Side-chain substitutions in a nanobody directed against a Pontibacter DKNYY family protein

A surface of β-strands rich in tyrosine and bordered by polar loops poses a mixed problem: a binder must cover aromatic rings without leaving the polar groups it buries unpaired. The surface here belonged to a DKNYY family protein from Pontibacter, possibly a single domain of it, and the binder was a 115-residue nanobody. All structures and binding outcomes were computed, not measured.

Target sequence: MKCNSRLSLSLLLLLQCVLFSCQREEDLSPKEELIPLQVGNQWTYQVINYMHSGEALDTSLYRRAVLRDTIIYNSRWYILNDGYIVQNSNEGYVYYNRGGQVALILYQNADYGSIGYTYQYPGYLLYVLTTRINTLAPIENAYYSFMGYTFEIENQYTTPNSPTVSSFQKDYVSPDVGLVRSDLFYGDTGRLMRRYELVNYRLN

Starting nanobody: QVQLQESGGGLVQPGGSLRLSCAASGSGLYLPVMGWYRQPPGKQREWVATIFNNGATNYADSVKGRFAISRDNAKNTVYLQMNDLKPEDTAVYYCNAKFPFGESWGQGTQVTVSS

Here is the predicted structure of the unmutated complex.
């Protein structure tokens, strides 16, 4: 129980307030951390790229690692080797935005409905829609089986001179390991564009 | 991490042409948006052109009809064909790749248009 406040001379009334506050705090406990973030954590993915025709183009390896932590506005964040700055917040797994625009909750740790974000860049507008699709369920790939969640991310790029360009992404995330699989699709055709599949990891 | 390497800059006479290239290297990142920016002497960096992974393009008004952006998705390479070059096109040209909540910049290549 997190009740360390000093008691006043009206001990009965203060005790009731303290007990009530402790109960409220328990109801507001932080949600599950979706991605294990500790300096030195590493993941290796097999990446398959596909042409718009659907033909497999190439296969490569993608490595993600937590390089270090830092403090931004009195909150601990982690810096990944690809330049993303991330944290597990009370609302989910969050991407920091250095440009001063709103940070993105990429993976919601509860059902908050679909959440939309708008980012203005020179020459285009980026709209991102994030959704948590399911409750805890099995996630499998060719190498591993975990319990986790599925998230959908839609990206829309709008320019003044062209039709909106969109893509759609499904991310399979286990709190025990992190991202297990990511499938990216062309928004116009629904064809698979790229697949990330976890093939190795090391958690400290 | 995405690394961007520009090439193709140089000195050219007014009315001439140059083709810039930018090769993206790095493990497996999805690069939905690539583009070119430029920084003229003594001015802020300004947007020039954008290309999406499906081939759609957009241009700053100052370069429409003279510049053409293209990309080879298989090689993660973007090109800027610059025709009918004018002295006001003199700038350091930067390649940019944007992905959700991340971006990378090249080191820049100098383009100088003078007689």
């Amino acid at each position: 129980m997190k009740c360390n406040s000093r008691l006043s001379l009206s001990l009965l009334l203060l005790l009731q307030c303290v007990l009530f506050s402790c109960q409220r705090e328990e109801d507001l406990s932080p949600k599950e951390e979706l991605i294990p973030l500790q300096v030195g954590n590493q993941w290796t993915y097999q990446v398959i790229n596909y042409m718009h025709s659907g033909e497999a183009l190439d296969t490569s390896l993608y490595r993600r690692a937590v390089l270090r932590d830092t403090i931004i506005y009195n909150s601990r964040w982690y810096i990944l080797n690809d330049g993303y700055i991330v944290q597990n917040s009370n609302e989910g797994y969050v991407y920091y935005n250095r440009g001063g625009q709103v940070a993105l909750i990429l993976y919601q740790n509860a059902d908050y409905g679909s959440i939309g974000y708008t980012y203005q860049y020179p020459g285009y507008l980026l709209y991102v829609l994030t959704t948590r699709i399911n409750t805890l369920a099995p996630i499998e790939n060719a190498y591993y089986s975990f319990m986790g969640y599925t998230f959908e991310i839609e990206n829309q790029y709008t320019t003044p001179n062209s039709p909106t360009v969109s893509s759609f992404q499904k991310d399979y995330v286990s709190p025990d390991v992190g991202l297990v699989r990511s499938d990216l699709f062309y928004g116009d055709t629904g064809r698979l564009m790229r697949r990330y599949e976890l093939v190795n990891y090391r958690l400290n | 991490q995405v690394q961007l390497q520009e090439s193709g800059g140089g000195l050219v006479q007014p009315g001439g042409s140059l083709r810039l290239s930018c090769a993206a290297s790095g493990s497996g990142l999805y690069l939905p948006v690539m583009g070119w920016y430029r920084q003229p002497p003594g001015k802020q960096r300004e947007w020039v052109a954008t290309i999406f992974n499906n081939g759609a393009t957009n241009y700053a008004d100052s370069v429409k009809g003279r510049f053409a952006i293209s990309r080879d998705n298989a090689k993660n390479t973007v090109y800027l064909q610059m025709n009918d070059l004018k002295p006001e096109d003199t700038a350091v040209y930067y390649c940019n790749a944007k992905f959700p909540f991340g971006e990378s910049w090249g080191q820049g290549t100098q383009v100088t248009v003078s007689s």

Numbering is sequential along each chain, not by an antibody scheme. Substitutions always refer to the binder, and each variant was made from and compared with the running best, initially the starting nanobody.

P32→M replaced a CDR1 proline whose contacts were unknown, since the starting design could not be placed reliably on the target. Relative to the start, predicted binding improved. M32 rested against target Y157, S167 and M193, suggesting that a long, flexible side chain reached a patch that proline could not. This variant became the running best.

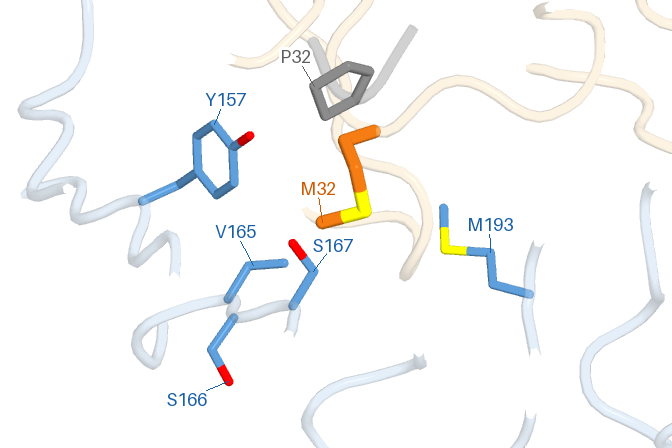
P32→M near target Y157, S167 and M193, with the old side chain in gray, the new one in orange and target residues in blue. Here and below, any dashes link polar atoms that lie close in one sampled model; the description keeps to bonds found in a majority of the models.

L29→R + G102→L altered a CDR1 leucine that grazed target N49 and D58 and a CDR3 glycine that grazed target Y84. With this pair, predicted binding improved greatly. R29 formed a salt bridge with target D82 and lay against Y84, despite the like charge of nearby R64, while L102 covered target G83 and Y84. Binder Y37, P100 and F101 also gained contacts. Fuller coverage around target Y84 probably helped, though neither substitution could be credited alone. Both were carried forward.

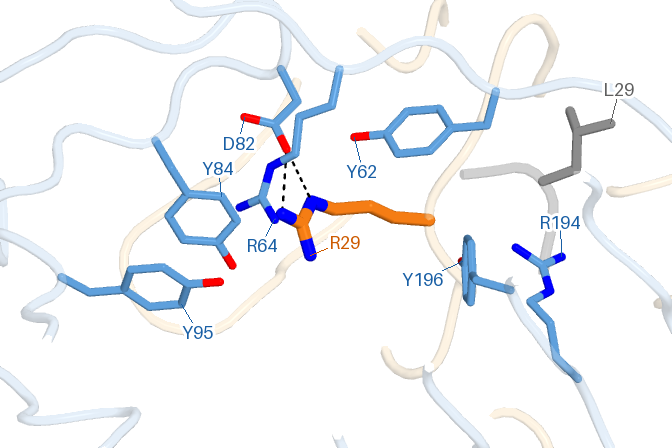
L29→R near target R64, D82 and Y84, with the old binder laid onto the new pose.

G28→K + L102→Q changed a glycine whose backbone hydrogen-bonded to target R194 and Y196, and the leucine covering target G83 and Y84. The computed effect on binding was strongly unfavorable. K28 kept only the bond to R194, whereas Q102 retained the leucine's contacts and added a hydrogen bond to the target D82 backbone. Lost glycine flexibility or burial of a polar amide may have outweighed that addition.

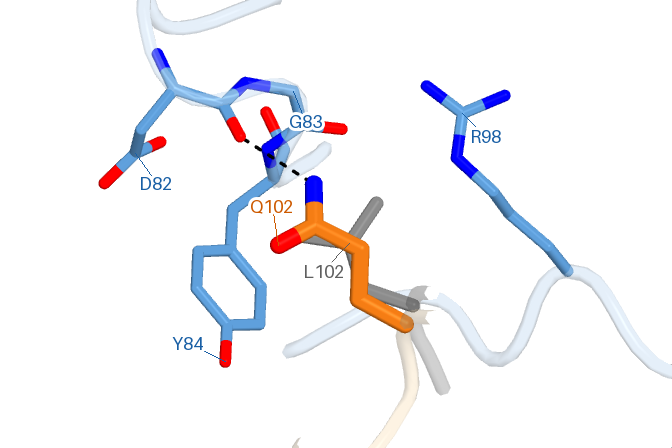
L102→Q beside target D82, G83 and Y84.

F99→G removed a CDR3 ring that only brushed target Y84 and Y121. The binder was now predicted to bind much less readily. The pose shifted, separating M32 from target Y157 and S167, and K98 from target Y124. The ring's slight contacts did not explain so large a loss; more likely, glycine left the loop too loose or poorly supported.

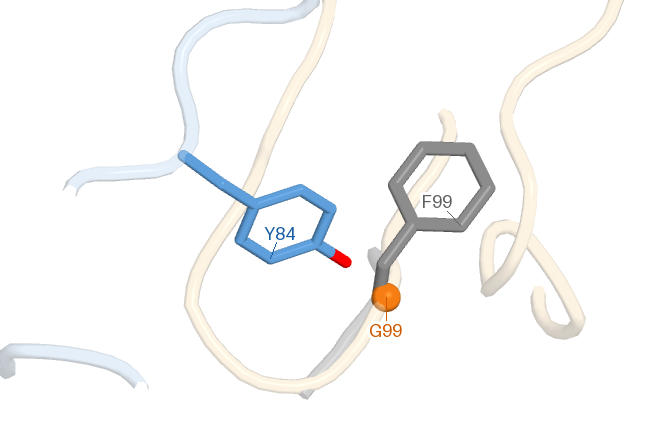
F99→G beside target Y84.

R29→L + A56→S + F101→V replaced the arginine paired with target D82, a CDR2 alanine skimming target S162 and V165, and a phenylalanine nestled among target Y95, Y96, N97, L104 and Y119. The predicted verdict was an impaired binder. In a shifted pose, L29 found a patch including target Y62 and Y196, and Y30 gained contacts, but M32 left its site. V101 lacked contact with target Y96 and L104 and the former backbone hydrogen bond to Y121, so valine may have been too small.

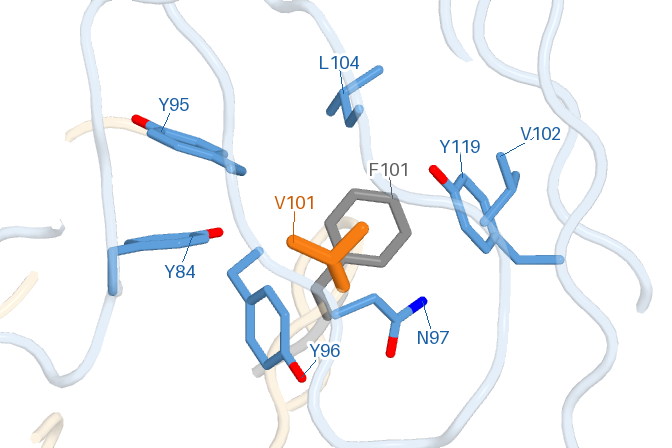
F101→V among target Y95, Y96, N97, L104 and Y119.

R29→M + N54→L exchanged the same arginine and a CDR2 asparagine resting on target V165. The modelled association deteriorated sharply. L54 added contact with target Y186, but M29 hardly reached the target and M32 again lost target Y157 and S167. Giving up the salt bridge with little in return was one plausible cause.

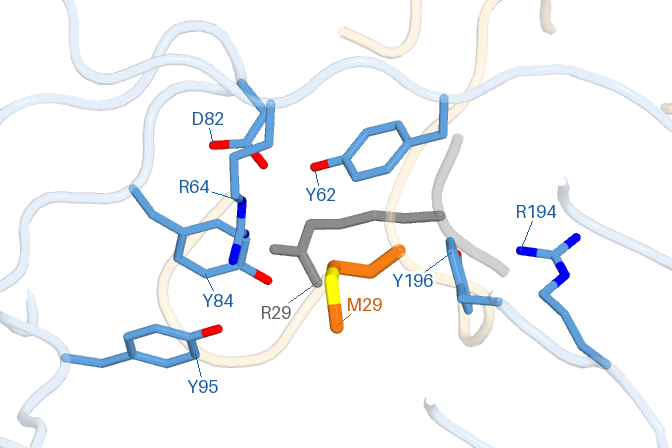
R29→M near target R64, D82 and Y84.

M32→F + N54→S + L102→F changed the residues lying on target Y157 and S167, on V165, and on G83 and Y84, respectively. Relative to the running best, predicted binding deteriorated greatly. F102 kept its neighbors and added target R98, but S54 made only glancing contacts and F32 made no lasting ones. A rigid ring may have fitted poorly where methionine could bend.

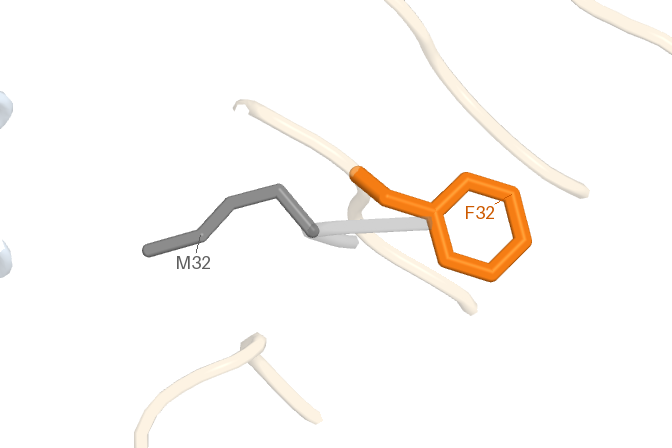
M32→F, with the old binder laid onto the new pose and no target residue close enough to be drawn.

T57→V + P100→L + L102→D replaced a threonine grazing target T159 and S162, a proline touching target L126 and hydrogen-bonded through its backbone to Y84, and the leucine over target G83 and Y84. With these substitutions, predicted binding weakened markedly. The pose moved and M32 lost its contacts. L100 settled against target Y95, L104 and V128, but V57 had no stable partner and D102 made only marginal contact. A carboxylate was probably ill suited to a nonpolar spot near acidic target D82.

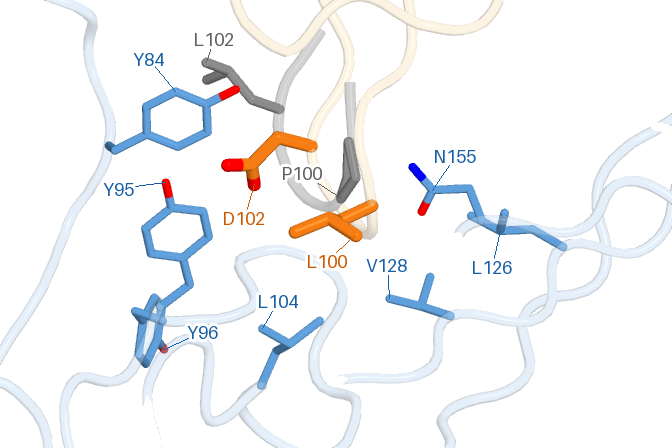
P100→L + L102→D near target Y84, Y95, L104 and V128.

F52→D + F101→Q removed two rings, the first set against target Y124, Y157, T159 and V165 and the second in the target Y95–Y119 cluster. The computed call was strongly unfavorable, and no reliable pose remained. Polar side chains presumably could not replace the broad nonpolar contact, although the two effects were not separated.

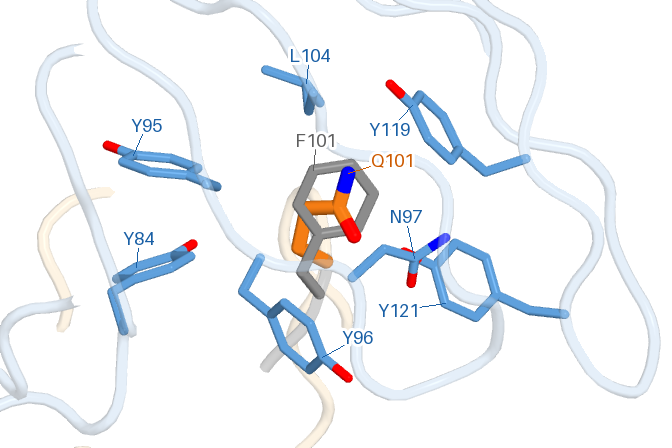
F101→Q with target Y95, Y96, L104 and Y119.

T57→Q + K98→P + F101→W altered the threonine near target T159 and S162, a lysine lying on target Y124, and the same CDR3 phenylalanine. The binder was expected to bind far less readily and could not be placed with confidence. No contacts were available to explain this, but proline may have distorted the base of CDR3, or tryptophan may have overfilled the site.

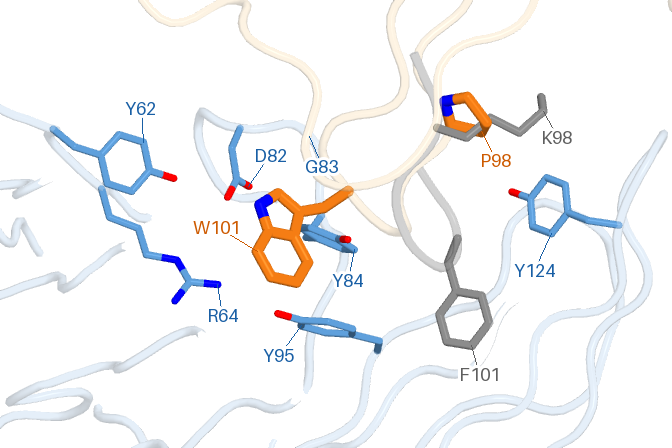
F101→W + K98→P near target Y84, Y95 and Y124, with the variant laid onto the earlier design's pose.

M32→L alone replaced the methionine on target Y157 and S167. The prediction was a severely impaired binder. L32 touched only Y157, although R29 gained a salt bridge with target D58. Because both side chains are nonpolar and similar in size, methionine's unbranched shape and reach appeared to matter.

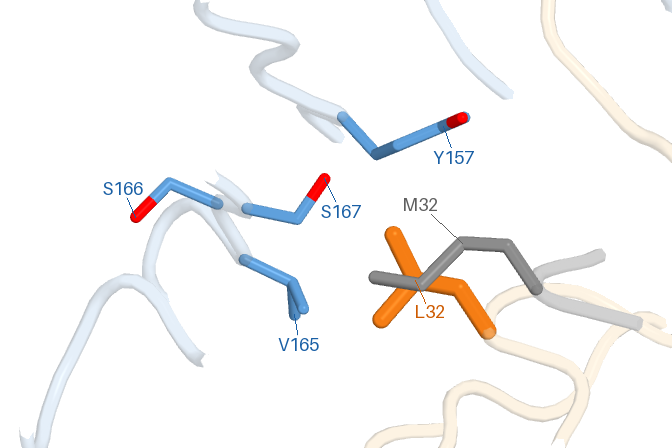
M32→L beside target Y157 and S167.

Y30→I + V33→A shrank two CDR1 residues, one lying on target L184, M193 and R194 and the other on target Y124 and Y157. The modelled association fell off steeply. I30 reached only target Q169 and L184, A33 had no persistent contact, and the shifted pose drew framework Y37 and W47 off target P122. The smaller side chains probably left this face underfilled.

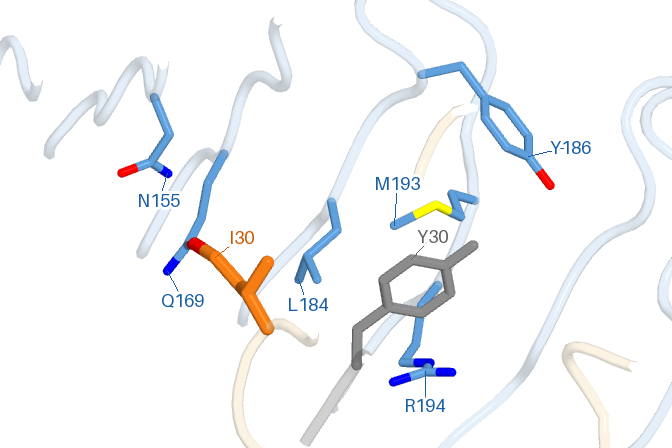
Y30→I near target Q169, L184, M193 and R194.

V33→T put a hydroxyl in place of one methyl on the valine contacting target Y124 and Y157. Relative to the running best, predicted binding deteriorated. T33 kept only Y124, and M32 lost both its partners, despite new contacts by R29 and Y30. With shape nearly conserved, polarity against the tyrosine rings was the likely cost.

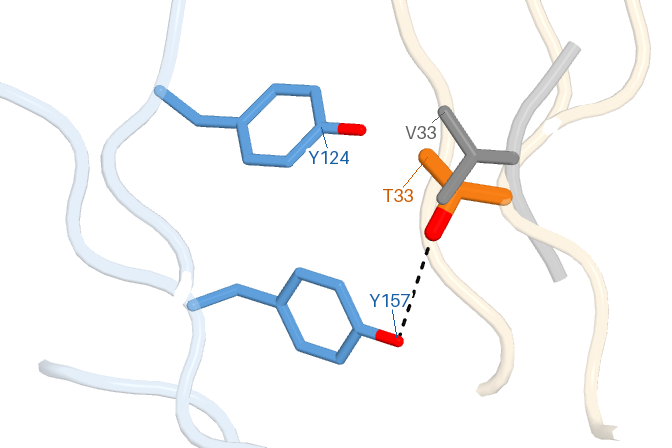
V33→T beside target Y124 and Y157.

F99→I revisited the ring that brushed target Y84 and Y121. With isoleucine, predicted binding held about steady. I99 lay against Y84, while binder Y37 lost target P122. Set beside the glycine result, this suggested that bulk sufficed here without an aromatic ring. The running best was retained.

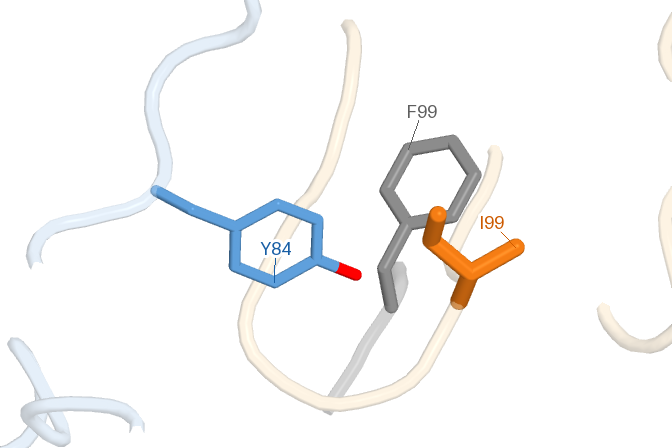
F99→I beside target Y84.

M32→L + N58→Q + F99→K changed the methionine on target Y157 and S167, an asparagine touching target T159 and hydrogen-bonded to the G123 backbone, and F99, near target Y84 and Y121. The computed effect was strongly unfavorable. L32 touched target N155 and Y157, Q58 hydrogen-bonded to target T159 and S162 instead, and K99 lay on target Y84. Since M32→L had been very costly alone, little could be inferred about the other two.

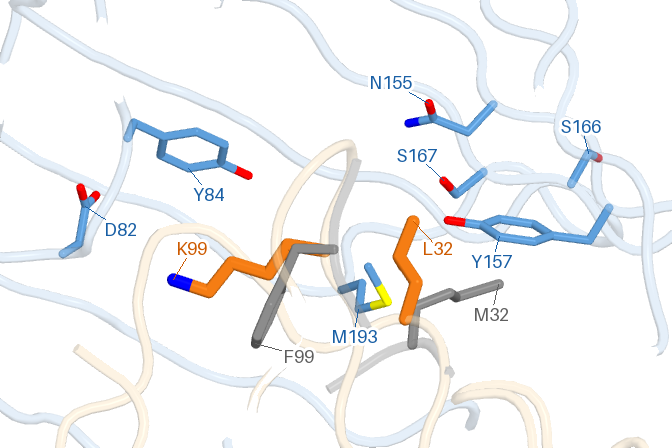
M32→L + F99→K near target Y84, N155, Y157 and S167.

R29→L + F99→Y + P100→L replaced the arginine paired with target D82, the ring skimming target Y84 and Y121, and the proline contacting target Y84 and L126. The binder was now predicted to bind more readily. Y99 hydrogen-bonded to target N155 and Q169 and lay against L184. L100 touched target V128, and the backbones of L100 and L29 bonded to target Y121 and R194, respectively. Pairing the tyrosine hydroxyl with two amides plausibly helped, but no substitution was isolated. R29→L and P100→L had each appeared in poorer variants, so their value may have depended on their companions. All three were kept.

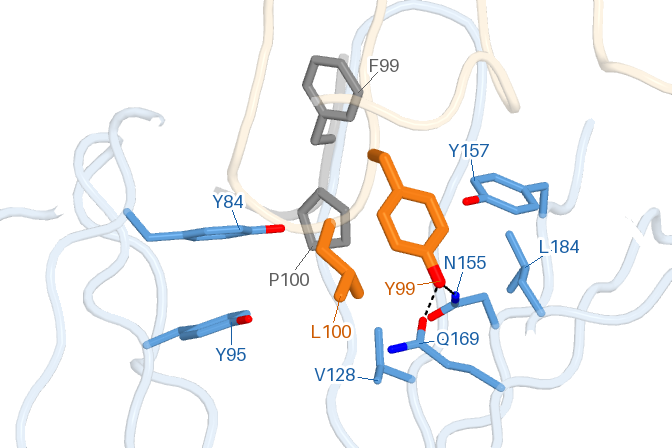
P100→L + F99→Y near target V128, N155, Q169 and L184.

This variant was the best overall, with a confidently modelled interface and far better predicted binding than the start. It carried P32→M + F99→Y + P100→L + G102→L, position 29 having returned to leucine.

Final nanobody: QVQLQESGGGLVQPGGSLRLSCAASGSGLYLMVMGWYRQPPGKQREWVATIFNNGATNYADSVKGRFAISRDNAKNTVYLQMNDLKPEDTAVYYCNAKYLFLESWGQGTQVTVSS

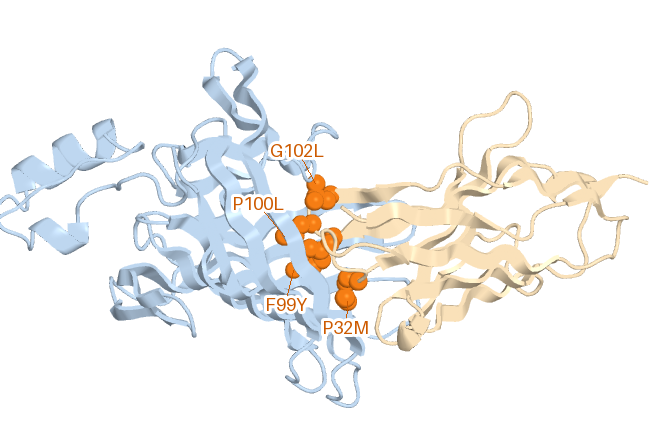
The whole final complex, with the target in pale blue, the binder in pale orange and side chains that differ from the start as orange spheres.

The predictions favored broad nonpolar coverage of the target's tyrosines. Around target Y124 and Y157, single substitutions supported a flexible methionine at binder position 32 and a nonpolar valine at 33. Position 99 appeared to need bulk, with tyrosine also able to bond to target N155 and Q169. Evidence from combined substitutions favored Y30 over target L184 and M193, F52 against target Y124 and Y157, F101 among target Y95, L104 and Y119, and L102 over target G83 and Y84. The best design also set L100 against target V128 and did without the salt bridge from position 29.

The predictions argued against leucine at 32, threonine at 33 and glycine at 99 and, less directly, against smaller or more polar side chains at 30, 52, 101 and 102. New salt bridges or hydrogen bonds generally did not rescue variants that disturbed this packing.